Engineer: The target is a DUF7674 domain-containing protein from Actinomycetes.

Target sequence: MITAATFVDDLLSALPEGNEVVREHLDDQRGELLLHLLMADLLRFGVTAFESARTDEALRTLLFVDRCLAEGDEYVTNAVKVSFVEGYGSGPNEPVSFLTFWPAALRAELGR

Starting binder: MLSRAQAERLVARFWRRFSAPRAGESGEEARERRRRVRRRLYGIIIFNADLSEEEKVELLEAIIAQ

Analyst: All structures and binding effects discussed here are predicted by computer, not measured in a laboratory.

Engineer: What does Q6R+F14S do to the starting binder?

Analyst: It is predicted to impair binding, so both changes are dropped. Originally, binder Q6 hydrogen-bonds to target E32, and binder F14 rests against target L37 and V82. The candidate has no reliably modelled position on the target. Serine probably removes useful hydrophobic surface, but this pair cannot separate the two effects.

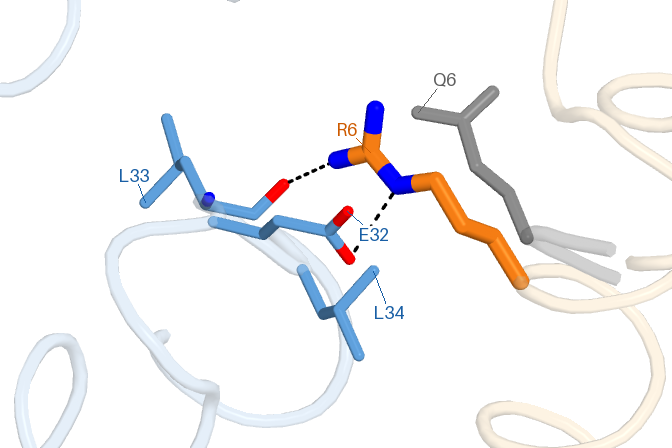
Q6R, with the old side chain in gray, the new one in orange, and target E32, L33 and L34 in blue. Here and below, any dashes link polar atoms that lie close in one sampled model; the text counts only contacts that most of the models share.

Engineer: What about I44V, in the binder's second helix?

Analyst: Predicted affinity hardly moves, and isoleucine stays. It touches target H36 and V82, whereas valine, one carbon smaller, keeps only H36. Binder N48 also lets go of target Y75 and N78, apparently at little cost.

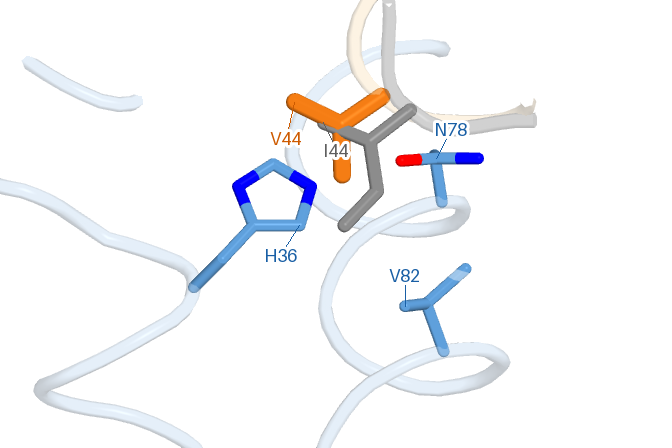
I44V beside target H36, N78 and V82.

Engineer: And F18Y+I44F?

Analyst: Computed binding goes down, so neither is kept. Binder F18 lies against target A40, where tyrosine would add a hydroxyl, while phenylalanine at 44 would bring more bulk to target H36 and V82. Either could fit poorly, but the modelled complex is too uncertain to tell.

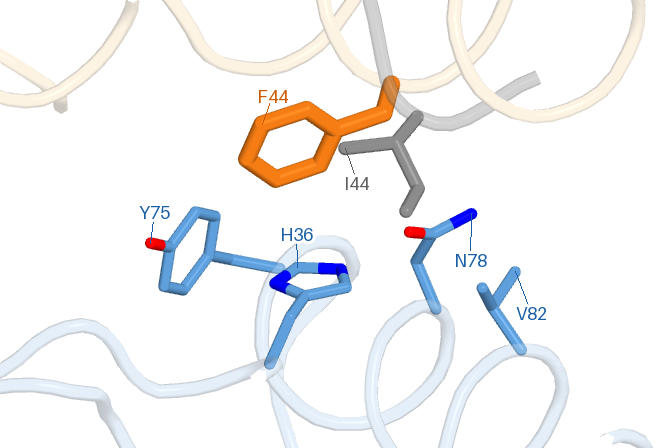
I44F with target H36, Y75, N78 and V82.

Engineer: How does L2I+G43K fare?

Analyst: Predicted affinity increases greatly, and this becomes the working design. Binder position 2, in a loop, touches target Y75 with either side chain. In the second helix, G43 has no lasting contact, but lysine lies against target V82, forms a salt bridge with E86 and hydrogen-bonds through its backbone to N78. Elsewhere, binder Q6 loses its bond to target E32. The lysine's new contacts are a plausible source of the gain, though neither change appears alone.

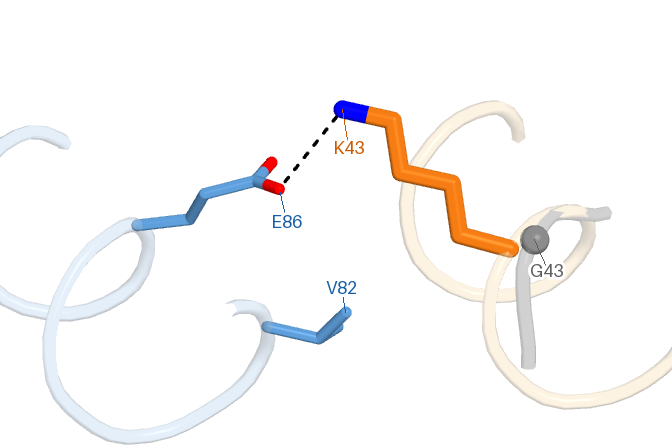
G43K next to target V82 and E86.

Engineer: From there, what does F14N+R22L do?

Analyst: The predicted effect is strongly negative, and the pair is discarded. In the working design, F14 contacts target H36 and L37, and loop residue R22 hydrogen-bonds to the backbone of target S90. The candidate gives no trustworthy complex, but asparagine lacks the hydrophobic ring and leucine's side chain cannot donate that bond, so either may contribute.

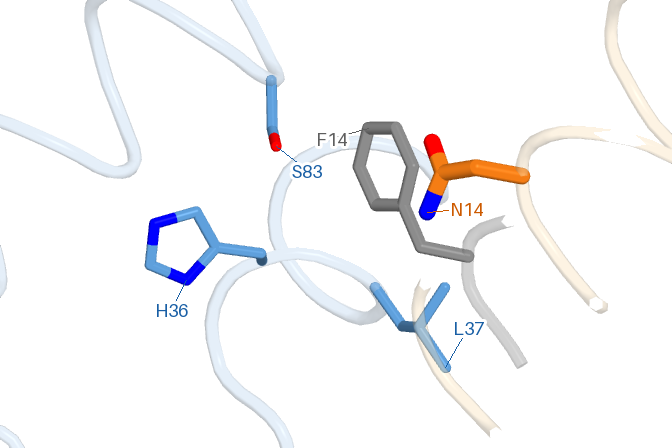
F14N near target H36, L37 and S83.

Engineer: What happens with I44H?

Analyst: Computed binding falls sharply, so I44 remains. No dependable bound arrangement emerges. My inference is that a flat, polar ring is a poor substitute for a branched hydrocarbon against target H36 and V82.

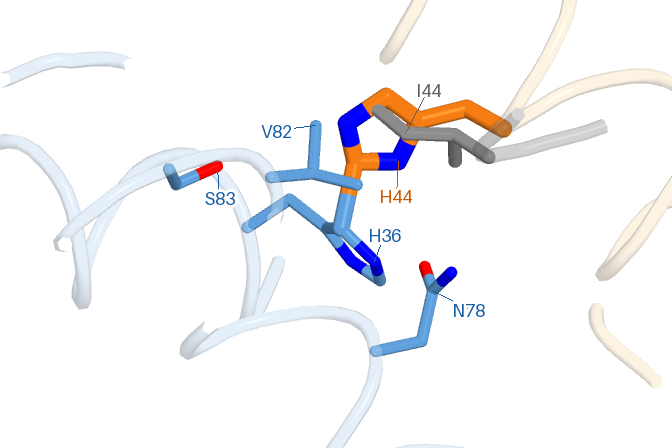
I44H among target H36, N78, V82 and S83.

Engineer: And R40Q, on the same helix?

Analyst: It is predicted to be harmless, with no gain to carry forward. Like arginine, glutamine touches target V82 and hydrogen-bonds to its backbone. Only the contact with target E86 disappears, suggesting it is dispensable at this position.

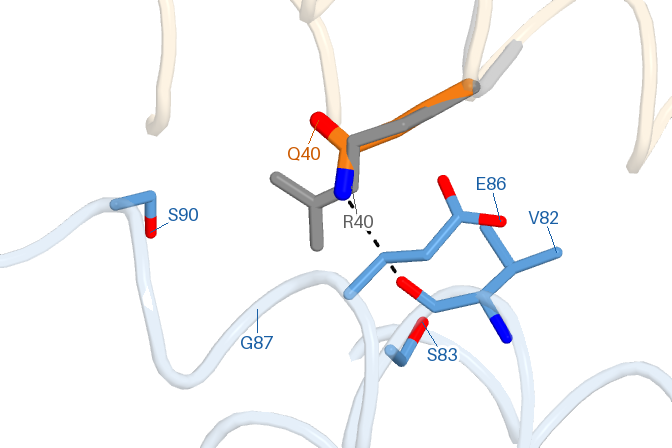
R40Q with target V82, S83, E86, G87 and S90.

Engineer: What about R13Q, in the first helix?

Analyst: It is predicted to improve binding and joins the working design. Glutamine keeps the hydrogen bond to target Q29 and shifts its packing from L34 to L37. Binder Q6 picks up target L34, while binder N48 loses target Y75 and N78. A shorter, neutral side chain may sit more comfortably beside these leucines while still reaching its polar partner.

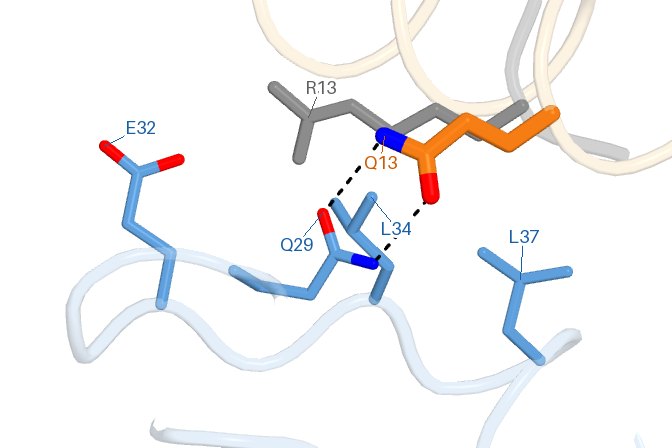
R13Q beside target Q29, E32, L34 and L37.

Engineer: How does R9K+I44L compare?

Analyst: Predicted affinity decreases steeply, and neither change stays. Lysine preserves arginine's salt bridge to target E32 and contact with L34, and adds a hydrogen bond to Q29. Leucine keeps target H36 but loses V82, as do binder R40 and K43, although binder F14 gains it. Disturbed packing along the second helix may be part of the cost.

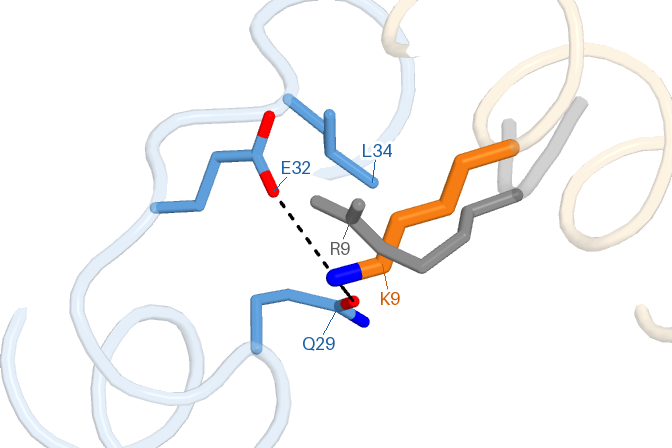
R9K with target Q29, E32 and L34.

Engineer: What does R36K do?

Analyst: Computed binding stays about level, so arginine is retained. Neither side chain at this second-helix position steadily engages the target. Binder I2 loses its contact with target Y75 without an evident penalty.

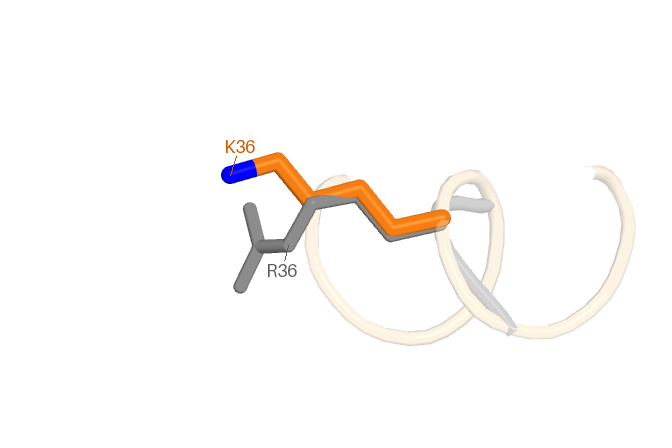
R36K, with no target residue near enough to draw.

Engineer: And I44L by itself?

Analyst: It is predicted to be harmful and is set aside. Again binder positions 40, 43 and 44 all lose their packing against target V82, and binder Q13 loses its bond to target Q29. Leucine matches isoleucine in size, so shape probably matters: isoleucine and the tolerated valine both branch next to the backbone. The larger drop with R9K+I44L suggests that lysine adds a cost in that pair.

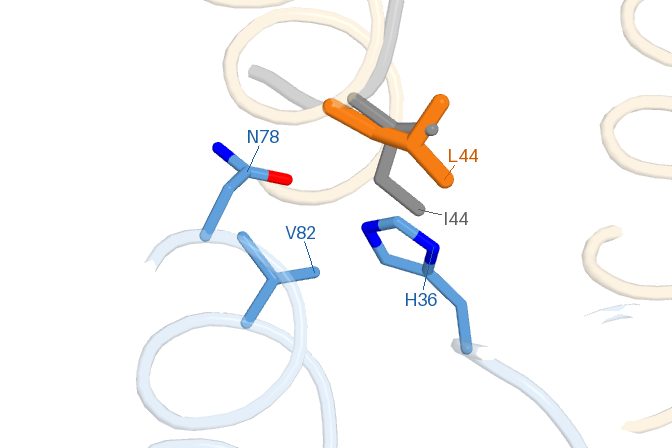
I44L near target H36, N78 and V82.

Engineer: What is the result for R9I+Q13H?

Analyst: This candidate is predicted to impair binding severely, leaving the working design as it is. Isoleucine gives up the salt bridge to target E32 and only grazes L34. Histidine still bonds to target Q29 but moves from L37 to L34, and binder L10 also loses target L37. The missing charge pair is a plausible cause, though histidine may share the blame.

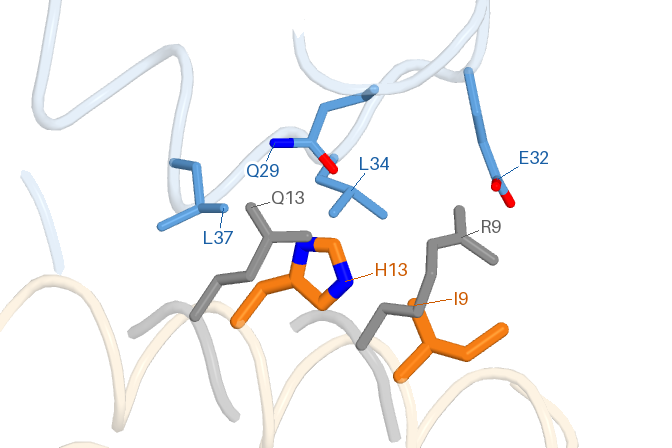
R9I+Q13H with target Q29, E32, L34 and L37.

Engineer: How about F47P, in the loop after the second helix?

Analyst: Computed binding goes up, and proline enters the working design. Both residues merely brush target N78, so the contacts do not explain the gain. Proline's rigid backbone might steady the loop.

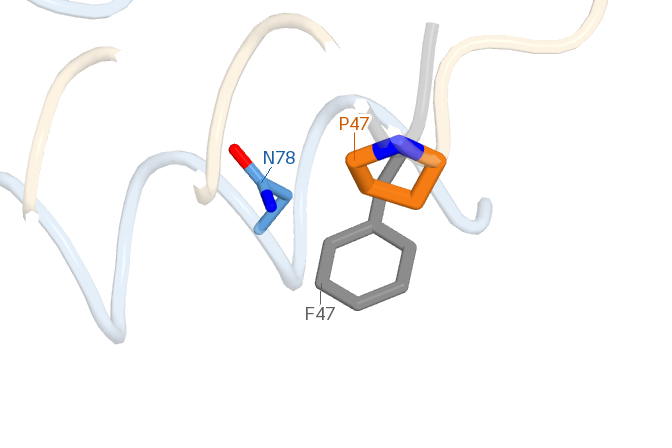
F47P beside target N78.

Engineer: What does L10Q+K43R give?

Analyst: A large decrease in predicted affinity, so both are dropped. Arginine reproduces lysine's contacts with target N78, V82 and E86. In the first helix, binder L10 nestles against target H36 and L37, whereas glutamine trades L37 for L34 and hydrogen-bonds to L35, H36 and Y75. Those bonds may not repay the cost of stripping water from an amide, though the pair does not isolate L10Q.

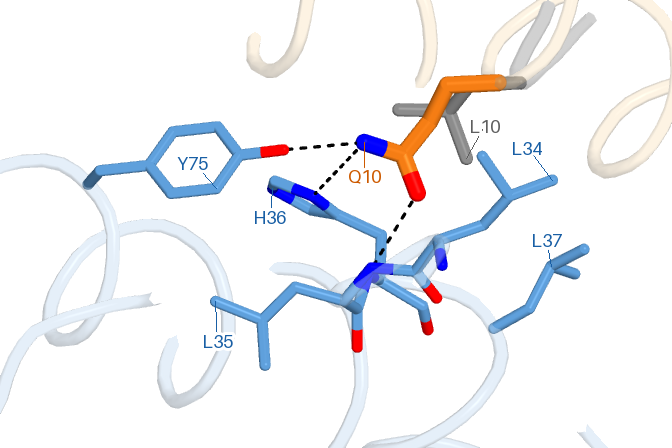
L10Q among target L34, L35, H36, L37 and Y75.

Engineer: And F18N+R40N?

Analyst: The pair is predicted to be very harmful and is not adopted. Binder position 18 loses its hydrophobic contact with target A40 and finds no steady replacement. Asparagine at 40 still touches target V82, but hydrogen-bonds to E86 instead of the V82 backbone, which both arginine and glutamine reach. Either loss could matter.

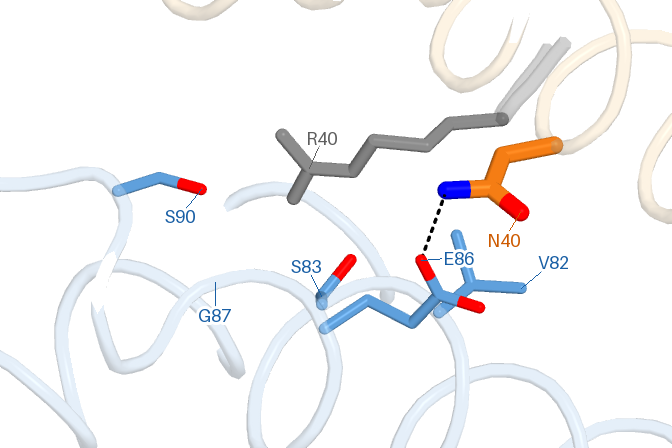
R40N near target V82, S83, E86, G87 and S90.

Engineer: How does R36K behave in the present working design?

Analyst: The predicted effect is again neutral, and R36 stays. Neither residue holds a target contact, and an added touch between binder K43 and target E86 brings no clear benefit.

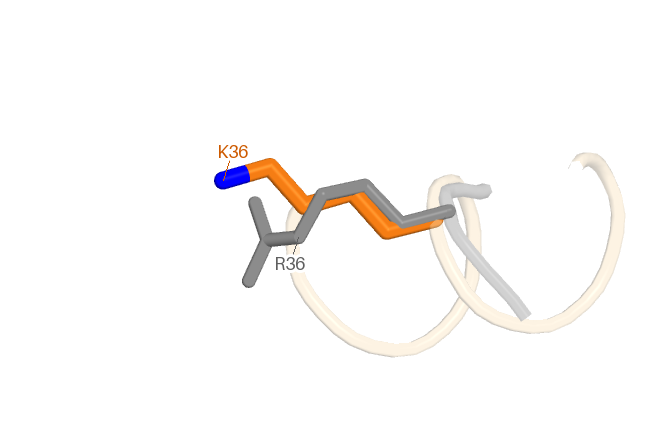
R36K, with no target residue within drawing range.

Engineer: What about Q6R alone?

Analyst: Predicted affinity is essentially unchanged, so Q6 is kept. Glutamine only skims target E32, L33 and L34. Arginine settles against L34, while binder L10 loses target L37. This tolerance points to F14S as the likelier problem in Q6R+F14S, although the surrounding sequence now differs.

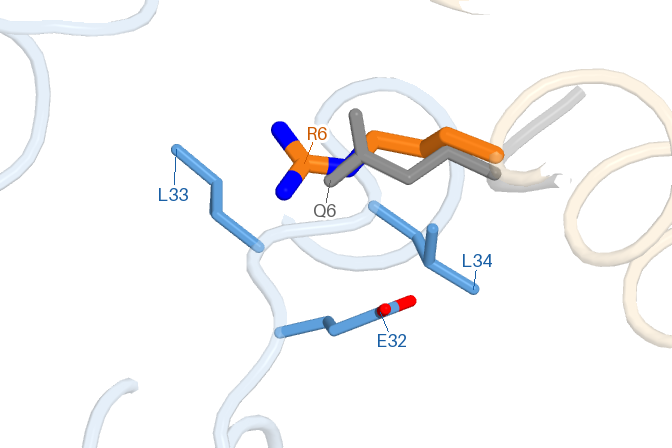
Q6R beside target E32, L33 and L34.

Engineer: Which design comes out best overall?

Analyst: The one carrying L2I+R13Q+G43K+F47P. Its predicted binding is far better than the starting binder's, and its interface is modelled with confidence.

Final binder: MISRAQAERLVAQFWRRFSAPRAGESGEEARERRRRVRRRLYKIIIPNADLSEEEKVELLEAIIAQ

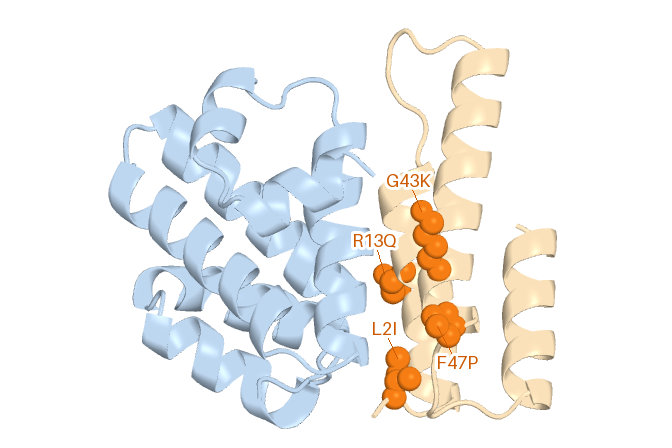
The whole final complex, with the target in pale blue, the binder in pale orange and the side chains of L2I+R13Q+G43K+F47P as orange spheres.

Engineer: What does this target want from a binder?

Analyst: The predictions favor a hydrophobic center, with binder L10, F14, F18 and I44 covering target H36, L37, A40 and V82. The evidence is clearest at 44, which accepts isoleucine or valine and fares worse with leucine or histidine. Polar replacements at 10, 14 and 18 also look best avoided, though they appear only in pairs.

Around that center, the predictions favor positive binder residues facing the target's acids: R9 with target E32, K43 with target E86, and the unvaried R17 with target D41. They prefer glutamine to arginine at binder 13, and proline to phenylalanine at 47. At binder 40, they favor arginine or glutamine, both long enough to hydrogen-bond to the backbone of target V82. Binder positions 6 and 36 have some latitude, but giving up central hydrophobic packing for extra hydrogen bonds is expected to be a poor trade.